The target is a DUF11 domain-containing protein from Bacilli.

Target sequence: KPEAIITPEYKNGKIKAEKTVNNPAPKLGEEVEYRITFRNVVEHGKLAKVKIKDELPNSLEFVEGSERAEGDNPKPLHVKVKNGIVLAEYPEITDTKERSIIFKAKV

Starting nanobody, numbered sequentially rather than by an antibody scheme: QVQLVESGGGLVQAGGSLRLSCAASGRTVSDLVTGWFRQAPGKEREFVAAIGSGDGGTYYADSVKGRFTISRDNAKNTVYLQMNSLKPEDTAVYYCAADSEGLWDADDPSEYQYWGQGTQVTVSS

Structure prediction before any mutation:
């Protein structure tokens, strides 16, 4: 199962994150949707940058154009998928609101 | 090939404002992460601000937060840096930089593929 690495750069906050999938047992040829959700859990804390990297296993094929972000500002600087690797970077986050990176893959 | 051309630099009194432009050609600017960097004589190049691709977020160096605003106009294929409340320490050559491939750290100049020639900003007392 793909592992997401989430790296906040500063320490006045604390991150809580999870990765979920809408169908854990897809049949060959089915699309599944992954969601990486995170938030700062320290009121008045700060995450100076949040970097997200998620590598898809070779058995999954990324669905081009499916990548997106959900949540309040700030939006991520980028959400890109290249060679089976999902990359995203968020600027400074000073609230405790939830934000997500979403993408689809095919079995 | 992406080309970046900065404009809008000049001489301004402290407390004043300038708006820098970075006109892109060769690629749609919404497909790029665009950053502004600056370099004063005898100093290392310093990150100023970045704007992301697509619906992109913005990121600012602590020294310019609240005074500078980065924005994008997709119709003109141009990224702007609005600089308000300028200080003499903002004096520098300002460079526009862009990346199309995906970067790990938007404030690291080594991760940007394309660079403009720079525009001089001088803030007098």
């Amino acid at each position: 199962k793909p592992e997401a690495i989430i790296t906040p750069e500063y320490k006045n906050g604390k991150i809580k994150a999870e990765k979920t999938v809408n169908n854990p047992a897809p049949k060959l040829g089915e699309e599944v949707e992954y969601r990486i959700t995170f938030r700062n859990v320290v009121e008045h804390g700060k995450l100076a940058k949040v970097k997200i990297k998620d590598e898809l296993p070779n058995s999954l094929e990324f669905v081009e154009g499916s990548e997106r972000a959900e949540g309040d500002n700030p939006k991520p600087l980028h959400v890109k998928v290249k060679n089976g690797i999902v990359l995203a970077e968020y600027p400074e986050i000073t609230d405790t609101k939830e934000r997500s990176i979403i993408f689809k893959a095919k079995v | 090939q992406v080309q970046l051309v900065e404009s809008g630099g000049g001489l301004v009194q402290a407390g004043g404002s300038l708006r820098l432009s970075c006109a892109a050609s060769g690629r749609t600017v919404s497909d790029l992460v665009t950053g502004w960097f600056r370099q004063a004589p005898g100093k290392e190049r310093e990150f100023v601000a970045a704007i992301g691709s697509g619906d992109g977020g913005t990121y600012y160096a602590d020294s310019v937060k609240g005074r500078f605003t980065i924005s994008r106009d997709n119709a003109k294929n141009t990224v702007y840096l609005q600089m308000n409340s300028l200080k003499p320490e903002d004096t520098a050559v300002y460079y526009c930089a862009a990346d199309s491939e995906g970067l790990w750290d938007a404030d690291d100049p080594s991760e940007y593929q394309y660079w403009g020639q720079g525009t001089q900003v001088t803030v007098s007392s």

All structures and effects on binding described here are computed predictions, not measurements.

Problem: The starting binder has no reliably modelled position on the target, so its CDR3 residue A106 has no assignable contacts. What does A106→L do?

Solution: The mutant ranks lower and is dropped. Its placement is also uncertain, so contacts cannot explain why.

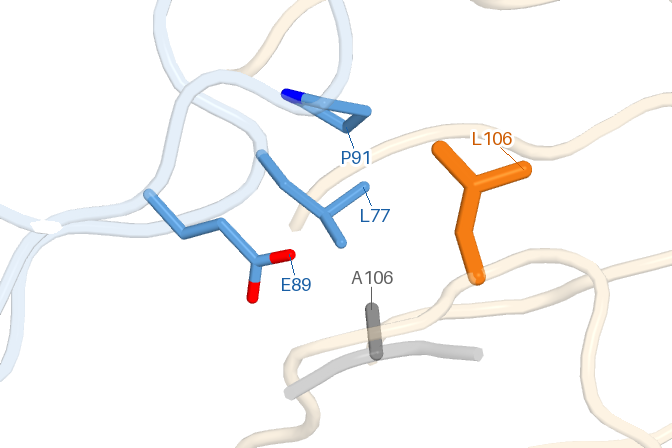
A106→L near target L77, E89 and P91, with the old side chain gray, the new one orange and target residues blue. These views use one predicted model apiece and draw its polar contacts as dashes; only those that persist from model to model count as bonds in the text.

Problem: Binder D105, also in CDR3, has no clear partners in the starting design. How does the charge reversal D105→R fare?

Solution: It is predicted to impair binding, and aspartate stays. No dependable structure emerges to show where the arginine goes.

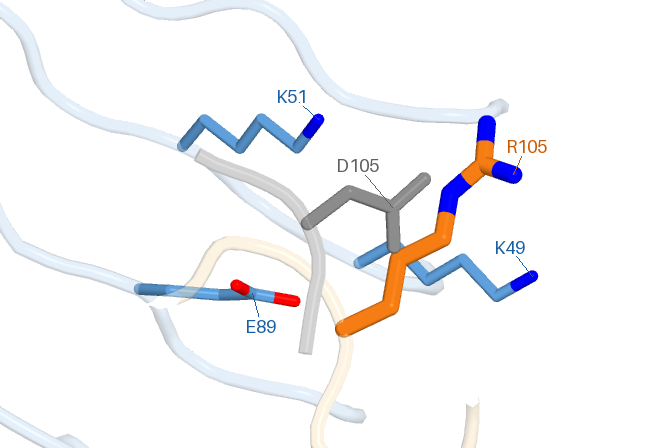
D105→R with target K49, K51 and E89.

Problem: G57→L adds a branched, nonpolar side chain at a CDR2 position whose contacts are unresolved. What follows?

Solution: The mutant underperforms in silico and is set aside. Leucine restricts the backbone more than glycine does, but without a settled complex the cause remains open.

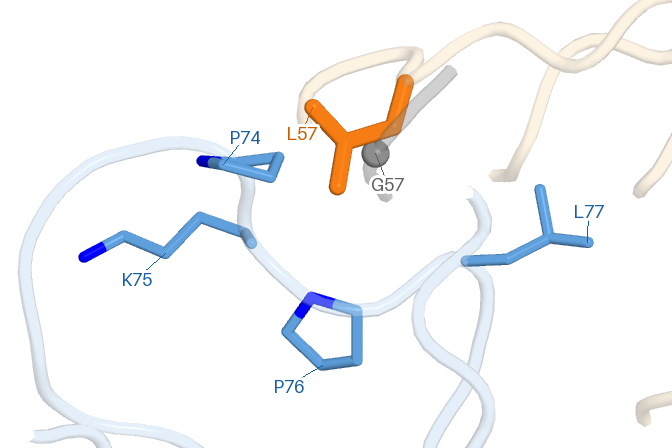
G57→L beside target P74, K75, P76 and L77.

Problem: V33→L lengthens a nonpolar CDR1 side chain with no established partners. Does the ranking move?

Solution: It stays about level, so the starting design remains the running best. The binder still cannot be placed reliably.

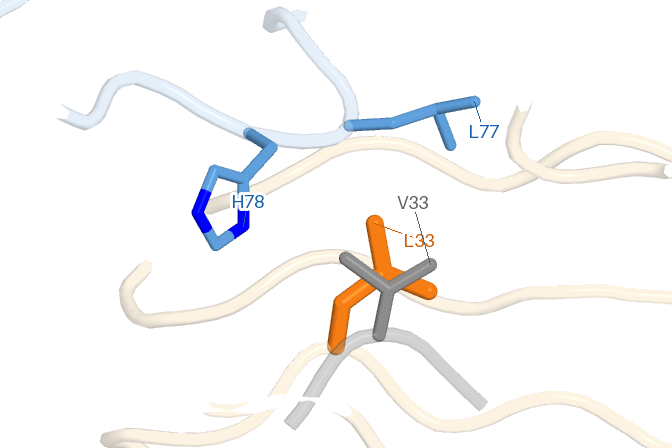
V33→L near target L77 and H78.

Problem: Y59→R replaces a CDR2 aromatic ring, its contacts unknown, with a long, positive side chain. What is the effect?

Solution: The swap is predicted to improve binding and gives a new running best. The complex is now well defined, with binder R59 forming a salt bridge to target E89 and lying against target K49. The attraction to glutamate probably outweighs repulsion from the lysine.

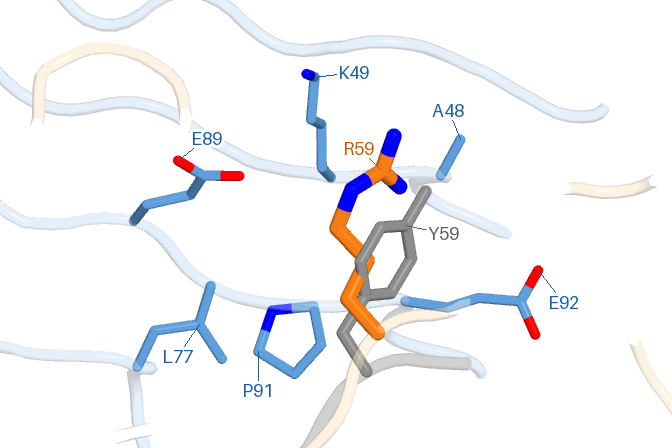
Y59→R among target A48, K49, L77, E89, P91 and E92.

Problem: With R59 in place, binder A106 hydrogen-bonds through its backbone to target E89. How does A106→Y compare?

Solution: It ranks far lower, and alanine is kept. The binder's position becomes uncertain again, suggesting that a large ring does not fit where the backbone approaches the target so closely.

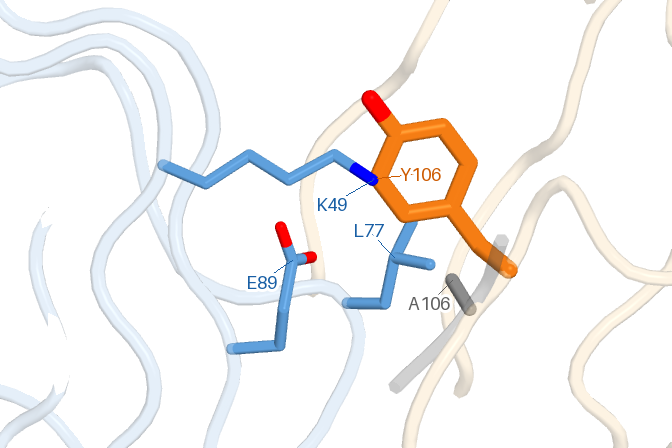
A106→Y with target K49, L77 and E89.

Problem: S53 in the binder's CDR2 shares a backbone-to-backbone hydrogen bond with target L77. What happens with S53→E?

Solution: This mutant far outperforms the running best in silico and takes its place. Binder E53 keeps the backbone bond and adds a salt bridge to target K80. Elsewhere, binder V33 settles against target L77, while binder S100 loses its backbone bond to target K80. The likely gain is the new charge pair, which short, neutral serine cannot form.

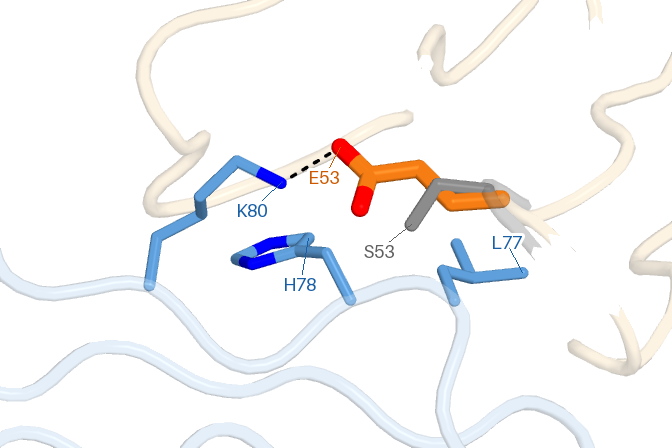
S53→E beside target L77, H78 and K80.

Problem: Binder A50 in CDR2 makes no consistent contact with the target. What comes of A50→V?

Solution: The mutant ranks higher, so V50 joins R59 and E53 in the running best. Valine reaches target L77, plausibly filling a small hydrophobic gap. Binder R59 also shows its salt bridge to target E89 again and gives up a hydrogen bond to the backbone of target A48.

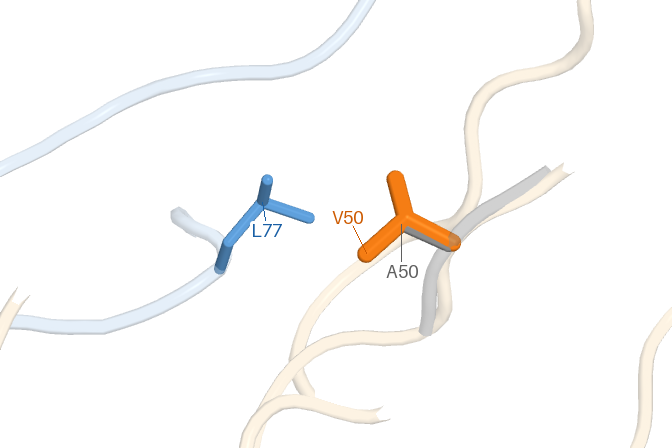
A50→V next to target L77.

Problem: Binder G57 now makes a main-chain hydrogen bond with the backbone of target K75. Where does G57→M rank?

Solution: Far lower, and the swap is discarded. The complex loses its defined arrangement. Methionine, like leucine earlier, may be too bulky for this part of CDR2 or may favor another loop shape.

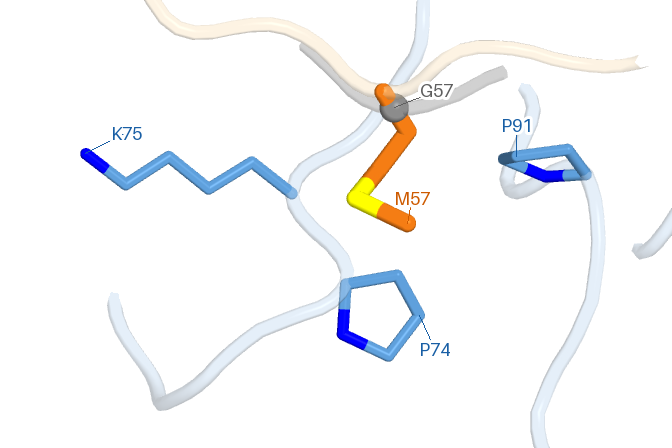
G57→M near target P74, K75 and P91.

Problem: G57→P puts a rigid ring in place of the same glycine, bonded to the backbone of target K75. What is the result?

Solution: Predicted binding is essentially unchanged, and the running best keeps glycine. Proline lacks the hydrogen bond but rests against target K75, L77 and P91. Its compact ring may repay the loss through packing, in a way the longer leucine and methionine cannot.

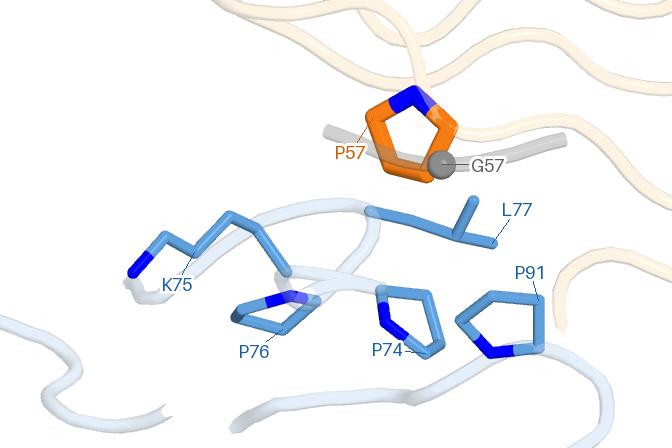
G57→P with target P74, K75, P76, L77 and P91.

Problem: A106→I puts a branched side chain on the CDR3 residue whose backbone bonds to target E89. How does it do?

Solution: It is predicted to impair binding greatly and is not kept. Isoleucine retains the bond and touches target L77, H78 and E89, while binder S100 regains its backbone bond to target K80. Binder W104, however, leaves target I52 for L87. Extra bulk may displace CDR3 despite the added contacts, which fits leucine and tyrosine also trailing alanine here.

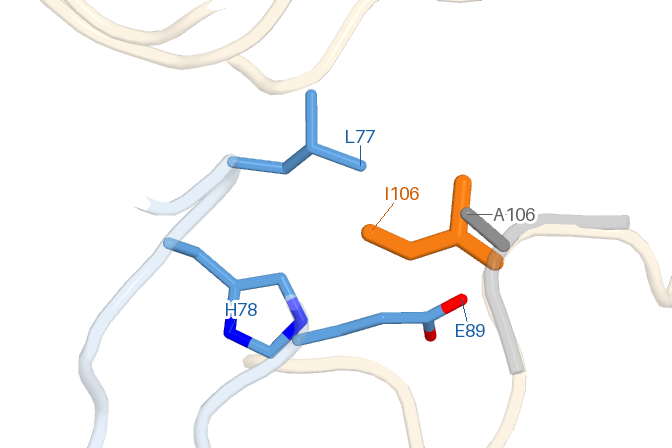
A106→I beside target L77, H78 and E89.

Problem: Binder G102 in CDR3 only grazes target H78, K80, K82 and L87. What does adding a methyl group with G102→A do?

Solution: The mutant underperforms by a wide margin in silico, so glycine stays. Alanine brushes only target K80, and binder W104 loses its packing against target I52. The loop may need glycine's backbone freedom to sit properly.

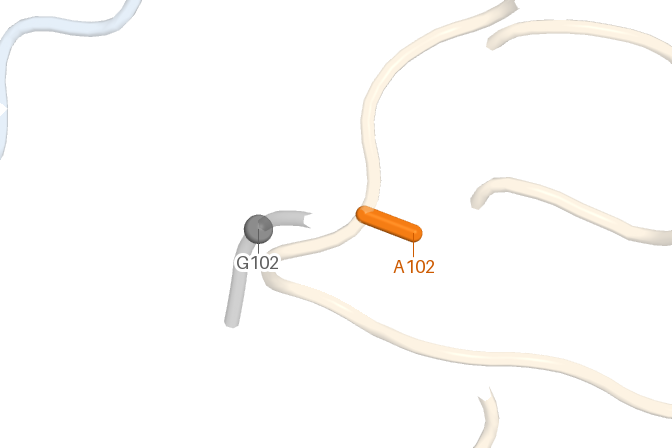
G102→A, with the old binder laid onto the new pose and no target residue near enough to draw.

Problem: Binder E53 has a backbone bond with target L77 and a salt bridge with target K80. How does E53→H compare?

Solution: Histidine ranks lower and is dropped. It preserves the backbone bond and leans on target H78, but the salt bridge is gone. Since serine also trails glutamate, the negative charge probably matters more than this packing.

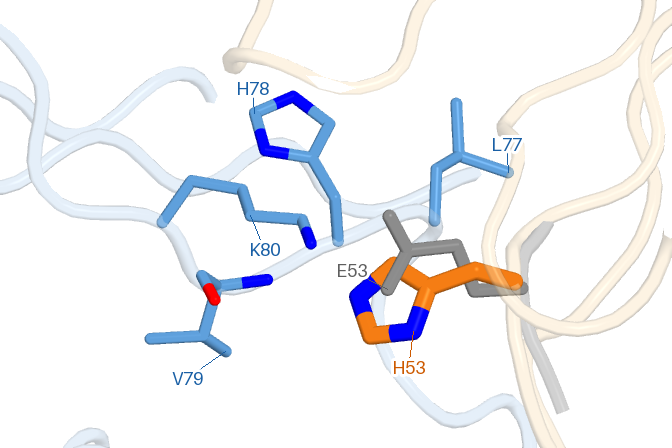
E53→H with target L77, H78, V79 and K80.

Problem: Binder G52 in CDR2 makes glancing contact with target L77. What is predicted for G52→D?

Solution: Binding is predicted to be severely impaired, and the running best stands. The mutant has no trustworthy placement. One possible cause is that aspartate forces a charge into a tight space beside the target's leucine.

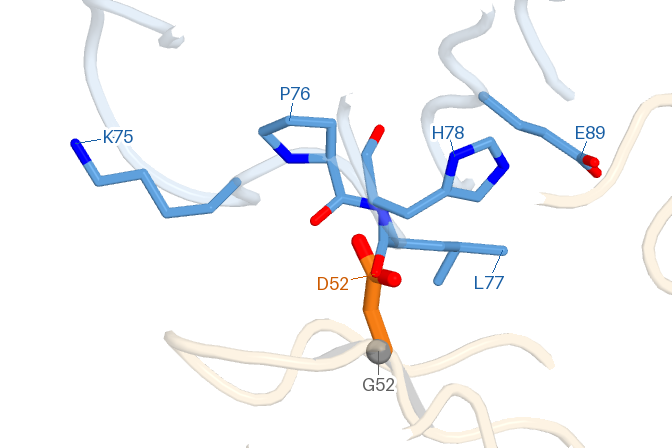
G52→D, with the mutant laid onto the earlier design's pose near target K75, P76, L77, H78 and E89.

Problem: E53→P replaces the CDR2 glutamate that engages the target's L77 backbone and K80 side chain. How does this mutant fare?

Solution: It ranks far lower, so glutamate remains. Proline makes neither bond and scarcely reaches target L77, and binder G57 loses its backbone bond to target K75. Disrupting backbone pairing as well as the charge pair probably explains why proline costs more than histidine.

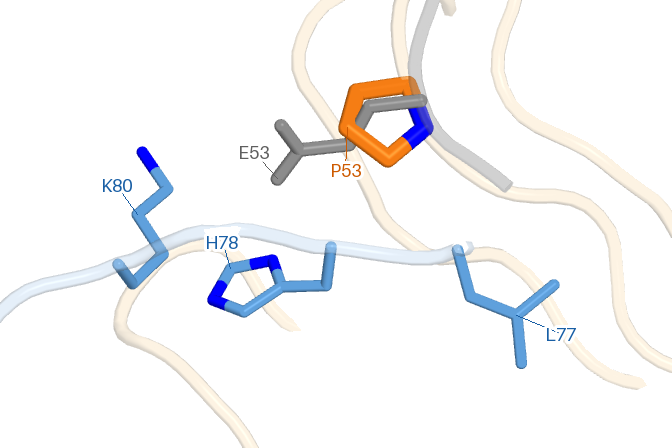
E53→P near target L77, H78 and K80.

Problem: G102→E places an acid where the binder's glycine skims target H78, K80, K82 and L87. What changes?

Solution: The mutant underperforms in silico and is not carried forward. Binder E102 lies against target K82, binder E101 gains a salt bridge to that lysine, and binder W104 picks up target L87. These contacts may partly offset the loss of glycine's flexibility, since the drop is smaller than with alanine.

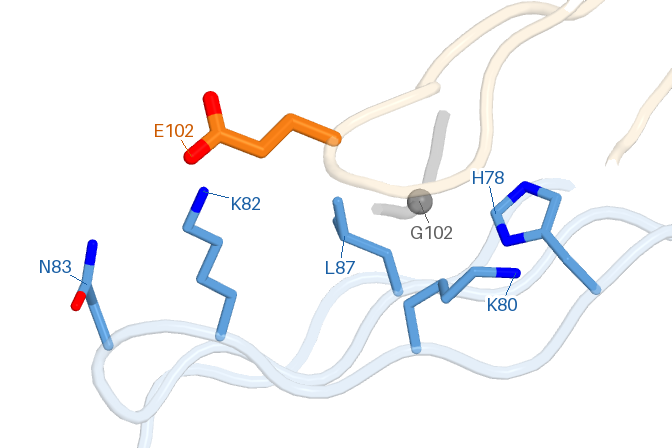
G102→E among target H78, K80, K82, N83 and L87.

Problem: Binder G56 in CDR2 lightly touches target K75 and P76. What does G56→R bring?

Solution: It ranks far lower, and glycine is retained. Arginine makes only the same faint contacts, while target K75 loses both its packing with binder D55 and its backbone bond with binder G57. Binder E101 gains contact with target K82. A large positive side chain near target K75 may repel it or reshape CDR2.

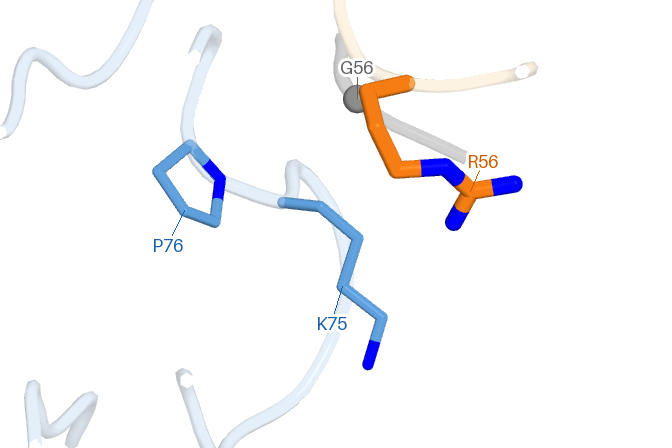
G56→R beside target K75 and P76.

The overall best design carries A50→V, S53→E and Y59→R. It ranks far higher than the start and has a confidently predicted interface.

Final sequence: QVQLVESGGGLVQAGGSLRLSCAASGRTVSDLVTGWFRQAPGKEREFVAVIGEGDGGTRYADSVKGRFTISRDNAKNTVYLQMNSLKPEDTAVYYCAADSEGLWDADDPSEYQYWGQGTQVTVSS

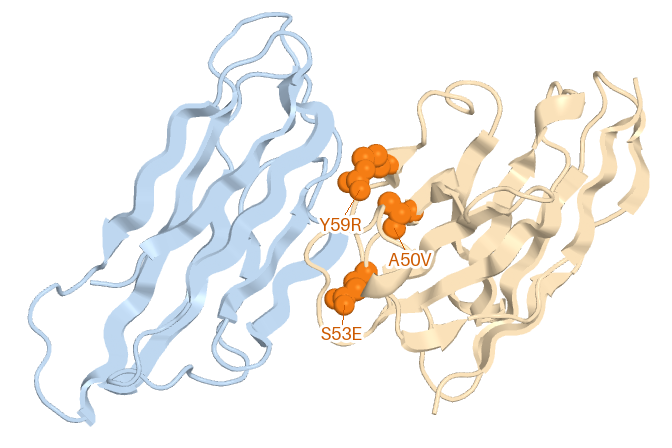
The whole final complex, with the target pale blue, the binder pale orange and the side chains that differ from the start as orange spheres.

Against this lysine-rich surface, the predictions favor matched charges and close backbone contact. In the binder's CDR2, they favor glutamate at 53 for target K80, arginine at 59 for target E89, and a modest hydrophobic side chain, valine, at 50 for target L77. The backbones of binder E53 and G57 pair with those of target L77 and K75, while binder V33 and D55 rest on target H78 and K75, respectively.

In the modelled CDR3, binder W104 spreads its ring across target T7, K51, I52 and K53. Binder D105 forms salt bridges with target K49 and K51, and binder D107 with target K49, although both acids lie near target E89. The backbones of binder L103 and A106 bond to target H78 and E89. Framework residues D62 and K65 add salt bridges to target K11 and E92, though no swap tests them.

The predictions favor keeping binder G52, G56, G102 and A106 as they are, with glycine or proline at 57. They disfavor bulk at these positions, loss of the acid at 53, and swaps that disturb CDR2's backbone bonds without compensation or pull binder W104 away from target I52, even when new contacts appear.